Side-chain edits in a nanobody designed against a RidA family protein

The target, a RidA family protein from Pseudomonadota: MSTVVRGGDFLFVRGLTAVDPQSGERVRGTTASETRQILTHLKQLLEAAGSSLERVVKVNVWLHSMLEAPNMNEVYARFFSDPPPARTVCGARLPDGVKVIIECTALA

The starting nanobody, numbered sequentially along its chain: EVQLLESGGGLVQPGGSLRLSCAASGRTIRFNYMAWFRQAPGKERELVSEINSGGIIYYADSVKGRFTISRDNSKNTLYLQMNSLKPEDTAVYYCNAFGDPKSSDLDYWGQGTLVTVSS

Folding the sequences together gives this model.
Amino acid sequence: MSTVVRGGDFLFVRGLTAVDPQSGERVRGTTASETRQILTHLKQLLEAAGSSLERVVKVNVWLHSMLEAPNMNEVYARFFSDPPPARTVCGARLPDGVKVIIECTALA
Amino acid sequence: EVQLLESGGGLVQPGGSLRLSCAASGRTIRFNYMAWFRQAPGKERELVSEINSGGIIYYADSVKGRFTISRDNSKNTLYLQMNSLKPEDTAVYYCNAFGDPKSSDLDYWGQGTLVTVSS
Repeated sequence: MSTVVRGGDFLFVRGLTAVDPQSGERVRGTTASETRQILTHLKQLLEAAGSSLERVVKVNVWLHSMLEAPNMNEVYARFFSDPPPARTVCGARLPDGVKVIIECTALA
Repeated sequence: EVQLLESGGGLVQPGGSLRLSCAASGRTIRFNYMAWFRQAPGKERELVSEINSGGIIYYADSVKGRFTISRDNSKNTLYLQMNSLKPEDTAVYYCNAFGDPKSSDLDYWGQGTLVTVSS
């Protein structure tokens, strides 16, 4: 499964989880720490593809519990505060130990 | 370039103490968050403790009351005081630091320092 796919004028980024970027192994933490690590990785992926966080137009956030949305939002706001992309946040049954999955669409 | 270097690991008996340090080398970076993670053999890397630039601290339940995180902003150094150590604390401990989301100095990991707790 590709991590970033270009379709026309857009880049589509698959659902990201918190991983060590060098080993690819999962990193466990809090909702906040997972969000920080995911969005850091997203920024790096977009920049490597010639894009940026400012070019993101849509974000989907999947939380293991909607009760954790404030903890995710505190971190998220540091990455997307002006103007923010369109966003959906949903609760879902995630893989064991995973608290956050984030995917996005960005302009290429 | 900027590198994180952990030190202070070693072999210690149950009930003992160790103090870990993580120093940043290279150009000076203001980190918004610094954290300790650990990875035991055969397990996933997990968050142990973190501290933000405002001094707000988190501890994993498994270490609460035994471990104390601190940072020295003047030396750009992170510390973990580990007391009442248990065999379950045996792991490689990693330093992780985050800078500004709007800069290229965002995410750094150290190489790790081994802590072994056994009789």

All structures and outcomes here are model predictions, and experiments might show different effects on binding.

1. Glutamine in place of Pro101, in the binder's CDR3, was strongly disfavored by the calculation. The proline had rested against the target's Arg78 and Phe79, whereas the variant could not be placed reliably on the target. Proline restricts the backbone, so a flexible, polar replacement may have cost the loop its shape as well as a nonpolar contact.

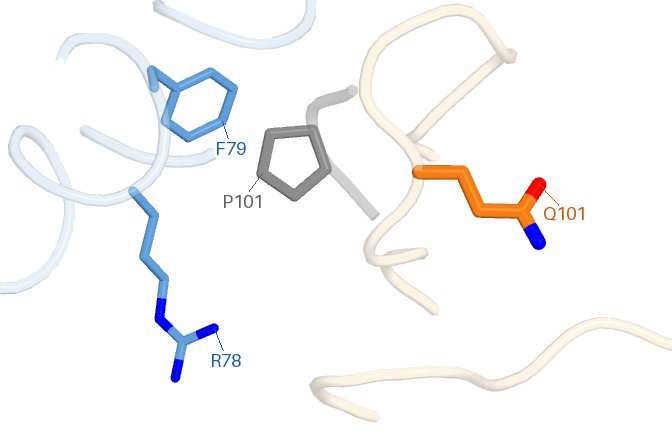
Glutamine in place of Pro101, overlaid on the earlier pose near target Arg78 and Phe79, with the old side chain gray, the new one orange and target residues blue. Each close-up shows one of several predicted models, with close polar atoms joined by dashes; only those that persist from model to model count as bonds in the text.

2. Tyrosine in place of Asp107, also in CDR3, scored above the starting design. The aspartate had touched only the target's Thr40, while the ring reached Pro21 and Gln44 as well. Elsewhere, binder Tyr33 gained a hydrogen bond to target Arg78. A broad, uncharged side chain apparently covered this patch better than a short acid, and the variant became the running best.

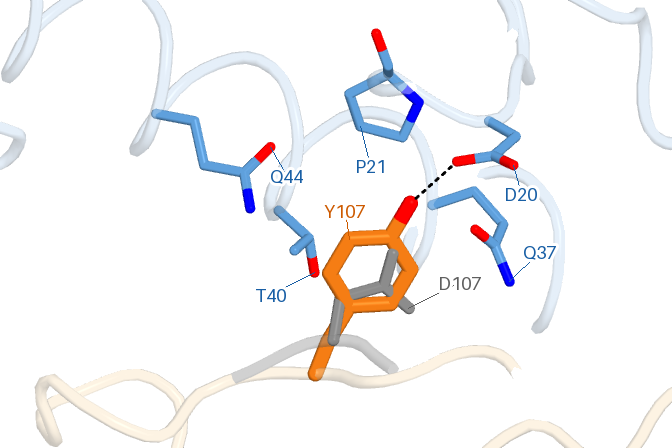
Tyrosine in place of Asp107, with target Pro21, Thr40 and Gln44.

3. Serine in place of Phe98, phenylalanine in place of Pro101 and aspartate in place of Ser104, all in CDR3, together scored far below the running best. Phe98 had lain across the target's Arg36, Gln37 and Thr40, but serine only grazed Arg36. The new Phe101 met target Phe79 without Arg78, and Asp104 made no lasting contact. Lost packing was a plausible cause, though no single edit could be blamed.

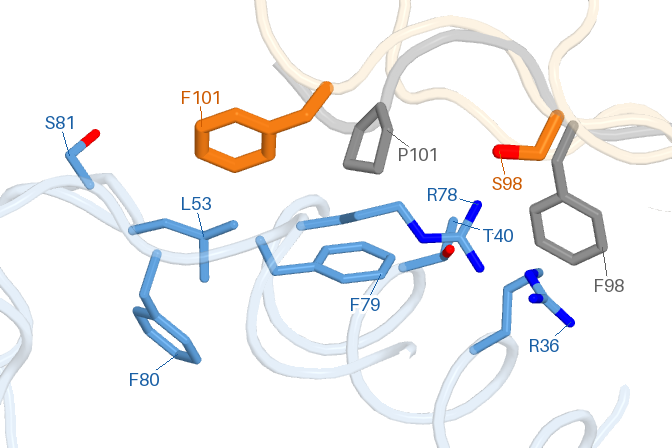
Serine in place of Phe98 and phenylalanine in place of Pro101, with target Arg36, Thr40, Arg78 and Phe79.

4. The calculation favored aspartate in place of Asn32, in CDR1. The asparagine had made no stable contact, but the similarly sized acid formed a salt bridge with the target's Arg78, the likely source of the gain. Binder Tyr33 moved its hydrogen bond from Arg78 to target Arg36, and binder Lys102 gained contacts with Arg78 and the backbone of target Ala77. Asp32 joined Tyr107 in the running best.

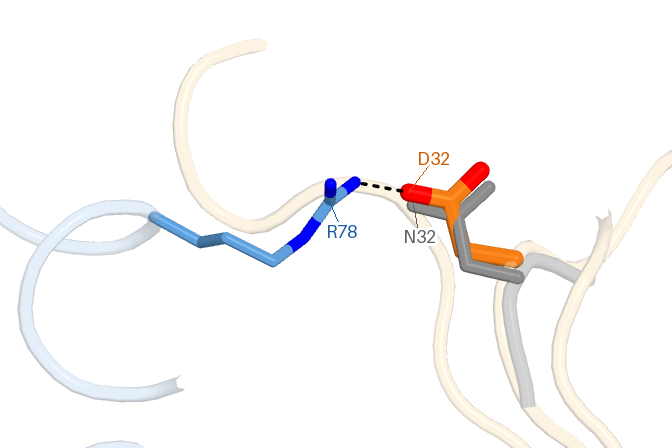
Aspartate in place of Asn32, with target Arg78.

5. Threonine in place of Ile57, in CDR2, scored about level with the running best. Neither side chain engaged the target consistently, which probably explained the indifference, although the hydrogen bond from binder Tyr33 to target Arg36 disappeared. Isoleucine was retained.

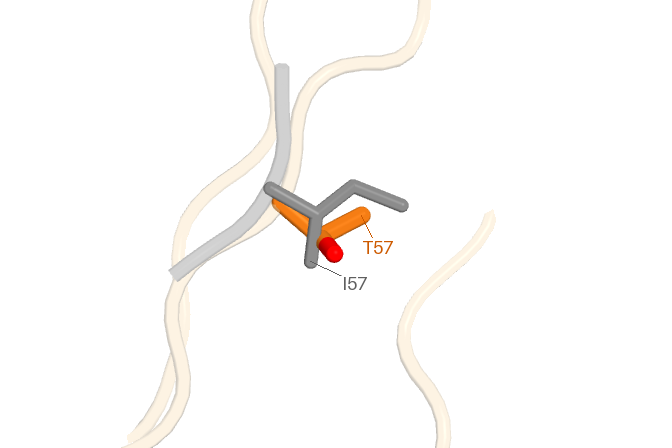
Threonine in place of Ile57, with no target residue near enough to be drawn.

6. Valine in place of Pro101 scored below the running best. It touched the target's Arg78 and Phe79 just as proline had, but the surrounding contacts rearranged. Binder Leu106 gained packing, while binder Tyr33 and Lys102 lost their hydrogen bonds to target Arg36 and Ala77, respectively. Nonpolar contact alone seemed insufficient, again suggesting a role for proline in shaping the loop.

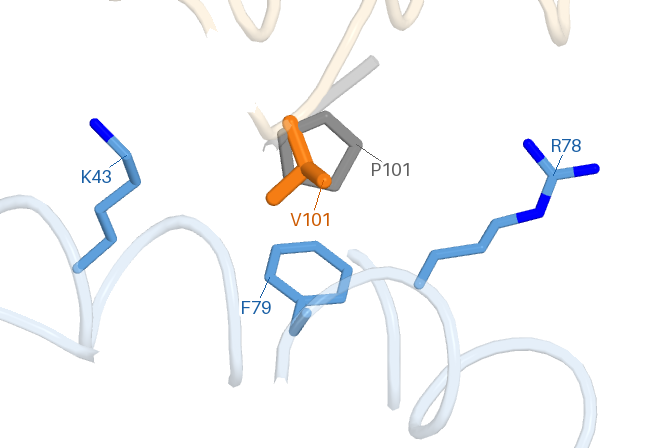
Valine in place of Pro101, with target Lys43, Arg78 and Phe79.

7. Serine in place of Tyr33, in CDR1, was heavily disfavored by the calculation. Tyrosine had both leaned on the target's Arg36 and hydrogen-bonded to it, whereas serine scarcely reached it. The neighboring salt bridge from binder Asp32 to target Arg78 also vanished. A hydroxyl apparently could not serve here without the ring that gave it reach and packing surface.

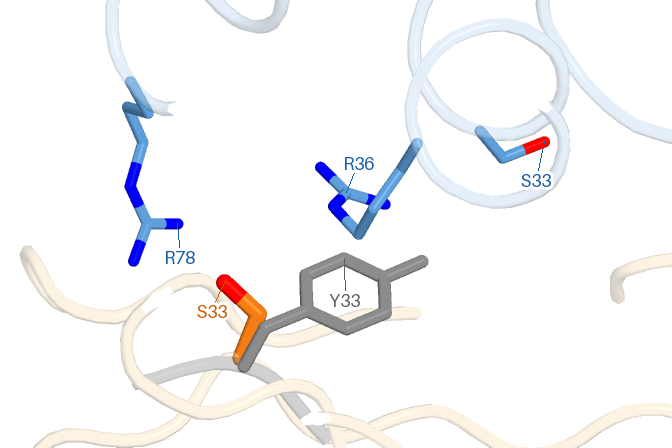
Serine in place of Tyr33, with target Ser33, Arg36 and Arg78.

8. With serine in place of Asp100, in CDR3, the design scored below the running best. The aspartate's salt bridge to the target's Arg78 was gone, and serine made no steady contact instead. Binder Lys102 also let go of target Ala77, Arg78 and Phe80, bonding to Ser81. In this version of the loop, the acid seemed to help hold CDR3 against the target.

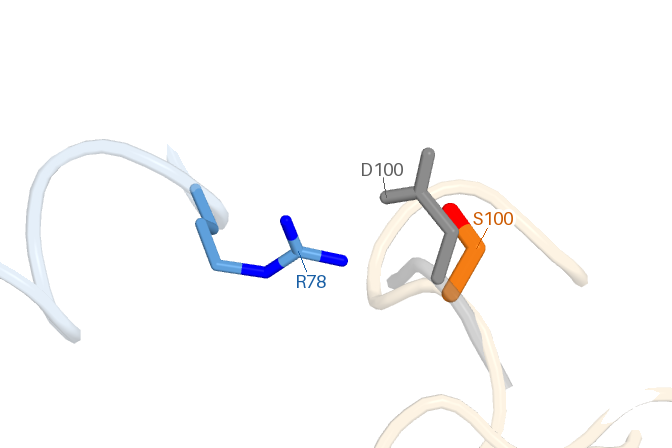
Serine in place of Asp100, with target Arg78.

9. Tyrosine in place of Pro101 scored far below the running best. The ring kept contact with the target's Arg78 and Phe79 and added packing and a hydrogen bond with Arg36. However, binder Tyr33 lost its own bond to Arg36, and binder Lys102 came away from target Ala77 and Arg78. The bulky side chain may have made its contacts at its neighbors' expense while removing proline's constraint.

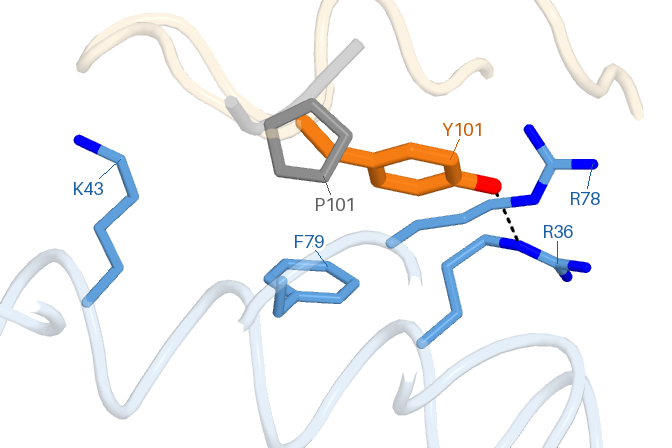
Tyrosine in place of Pro101, with target Arg36, Arg78 and Phe79.

10. Aspartate in place of Tyr107, a return to the starting residue, was disfavored by the calculation. In the running best, tyrosine touched the target's Pro21 and Thr40 and hydrogen-bonded to Gln37. Aspartate kept only Thr40, and binder Lys102 lost contacts too. The result agreed with trial 2, now with Asp32 present.

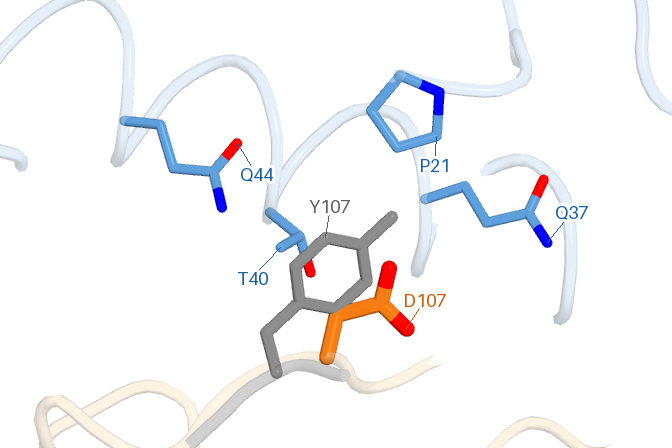
Aspartate in place of Tyr107, with target Pro21, Gln37 and Thr40.

11. Valine in place of Tyr33, aspartate in place of Phe98 and tryptophan in place of Lys102 were together strongly disfavored by the calculation. No dependable binding arrangement emerged. The edits removed the aromatic rings beside the target's Arg36, along with the lysine that had bonded to the backbone of target Ala77 and Phe80. Trial 7 suggested that losing Tyr33 contributed, but the effects were not separated.

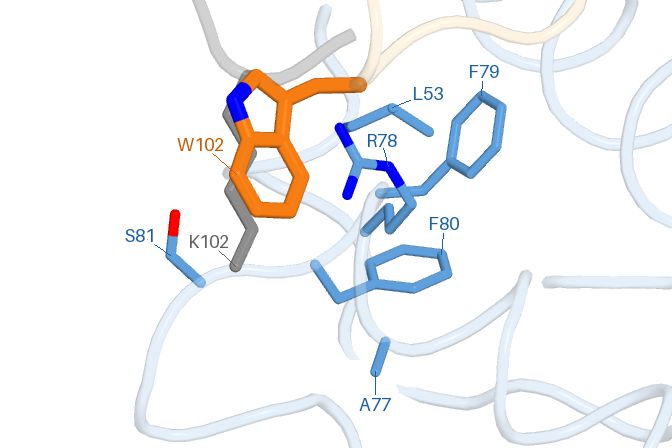
Tryptophan in place of Lys102, overlaid on the earlier pose near target Ala77, Arg78 and Phe80.

12. Threonine in place of Ser104, glutamate in place of Asp105 and phenylalanine in place of Tyr107 jointly scored below the running best. The target's Lys43 lost both a hydrogen bond from the backbone of Ser104 and a salt bridge from Asp105, as neither replacement held a contact. Phe107 lay against target Arg36, Gln37 and Thr40 but lacked the hydroxyl to bond with Gln37. Any of these polar losses could have mattered.

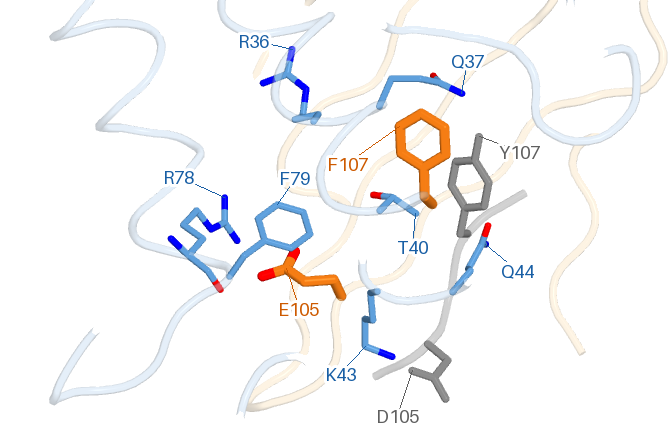
Glutamate in place of Asp105 and phenylalanine in place of Tyr107, with target Arg36, Gln37, Thr40 and Lys43.

13. Serine in place of Asp100, glycine in place of Ser103 and threonine in place of Asp105 together scored above the running best. Salt bridges gave way to packing, with Ser100 against the target's Arg78 and Thr105 against Lys43 and Phe79. Gly103, like the serine before it, made no steady contact, and binder Tyr33 moved its hydrogen bond to target Glu74. Removing Asp105 may have relieved repulsion from target Glu47, and glycine may have let the loop settle differently. Since Ser100 alone had been disfavored, its effect appeared to depend on its neighbors. All three edits were carried forward.

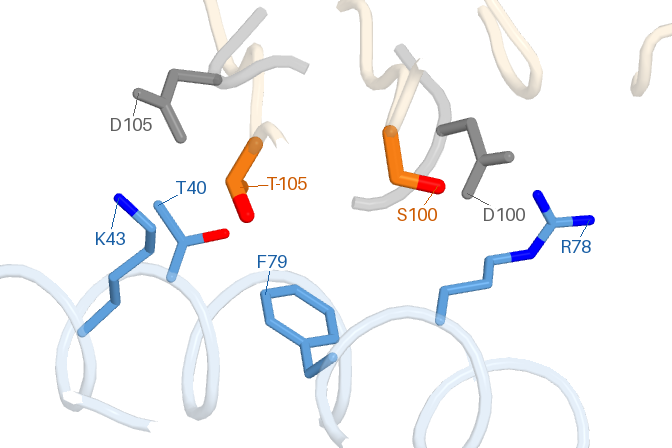
Serine in place of Asp100 and threonine in place of Asp105, with the old binder overlaid on the new pose near target Lys43, Arg78 and Phe79.

14. The calculation disfavored methionine in place of Phe98. The ring had by now settled against the target's Arg36, Arg78 and Phe79. With methionine the binder shifted, and the side chain met Arg36, Gln37 and Thr40, while binder Tyr33 lost its bond to target Glu74. A flat aromatic face probably suited the arginines and phenylalanine better than a flexible nonpolar chain.

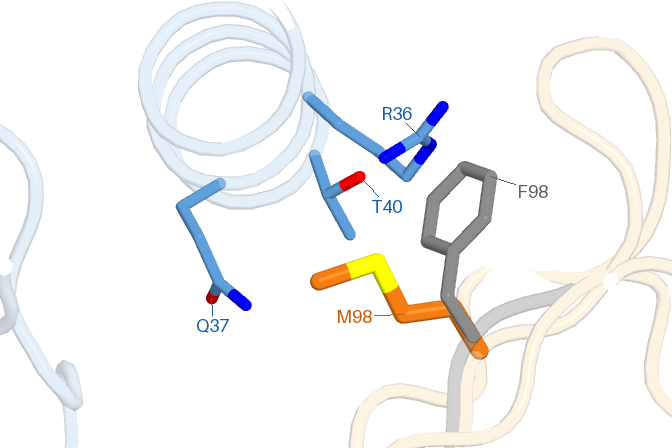
Methionine in place of Phe98, with the old binder overlaid on the new pose near target Arg36, Gln37 and Thr40.

15. Serine in place of Tyr107 scored far below the running best. It still touched the target's Thr40 but lost tyrosine's packing and hydrogen bond with Gln37. New contacts from the binder's framework, including a salt bridge from Arg45 to target Asp20, did not compensate. Like aspartate, serine was presumably too short to cover this patch.

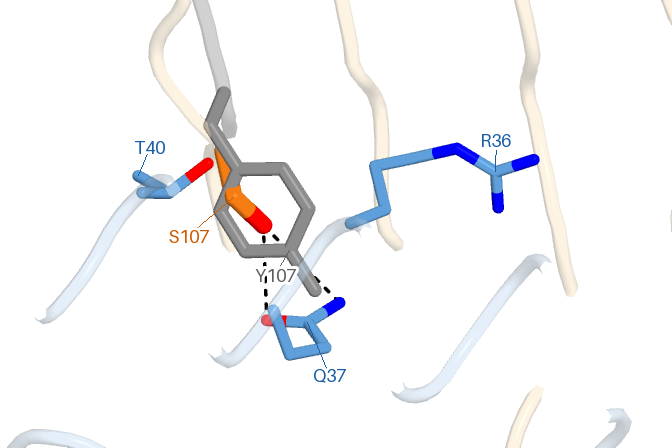
Serine in place of Tyr107, with target Arg36, Gln37 and Thr40.

16. Glutamate in place of Ser100, glycine in place of Pro101 and aspartate in place of Thr105 were collectively disfavored by the calculation. Glu100 only brushed the target's Arg78 and Asp105 only brushed Lys43, so neither formed a salt bridge to replace the lost packing. Pro101 had no longer been in steady contact, and Gly101 added a backbone hydrogen bond to Arg78. A looser loop may have offset that bond, though the edits could not be judged separately.

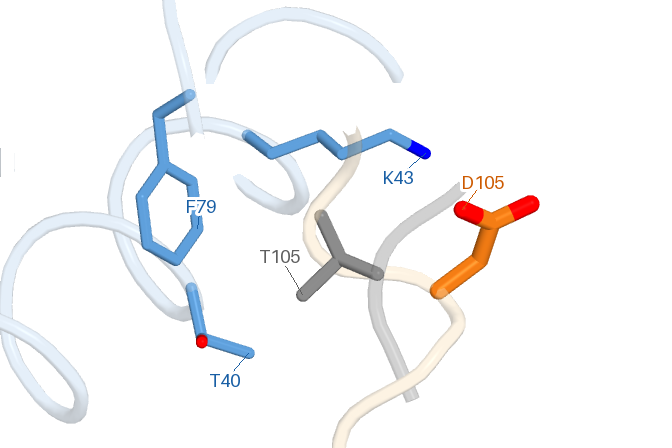
Aspartate in place of Thr105, with target Thr40, Lys43 and Phe79.

The best design overall came from trial 13 and carried Asp32, Ser100, Gly103, Thr105 and Tyr107. It scored far above the start, and its interface was predicted with confidence.

Its sequence: EVQLLESGGGLVQPGGSLRLSCAASGRTIRFDYMAWFRQAPGKERELVSEINSGGIIYYADSVKGRFTISRDNSKNTLYLQMNSLKPEDTAVYYCNAFGSPKGSTLYYWGQGTLVTVSS

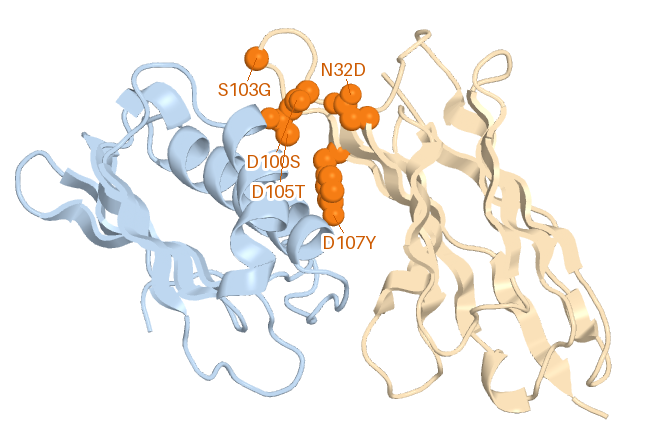
The final complex, with the target pale blue, the binder pale orange and the side chains that differ from the start as orange spheres.

Against the target's helices, the predictions favored aromatic side chains at three binder positions: Tyr33 beside Arg36 and Glu74, Phe98 against Arg36, Arg78 and Phe79, and Tyr107 at Gln37 and Thr40. They also favored an acid at binder position 32, paired with target Arg78. In CDR3 they preferred to keep Pro101, probably for loop shape, and favored the small, neutral Ser100, Gly103 and Thr105 as a set.

Other contacts persisted but were never tested by edits. Binder Glu50 paired with target Arg36, and the target's loop from Glu25 to Thr30 was held by binder Tyr58 and framework residues including Phe37, Gln39, Glu44, Arg45 and Leu47, partly through backbone hydrogen bonds.

The predictions argued against giving up the rings at binder positions 33, 98 and 107, against replacing Pro101, and against assuming that every basic residue on the target called for another acid.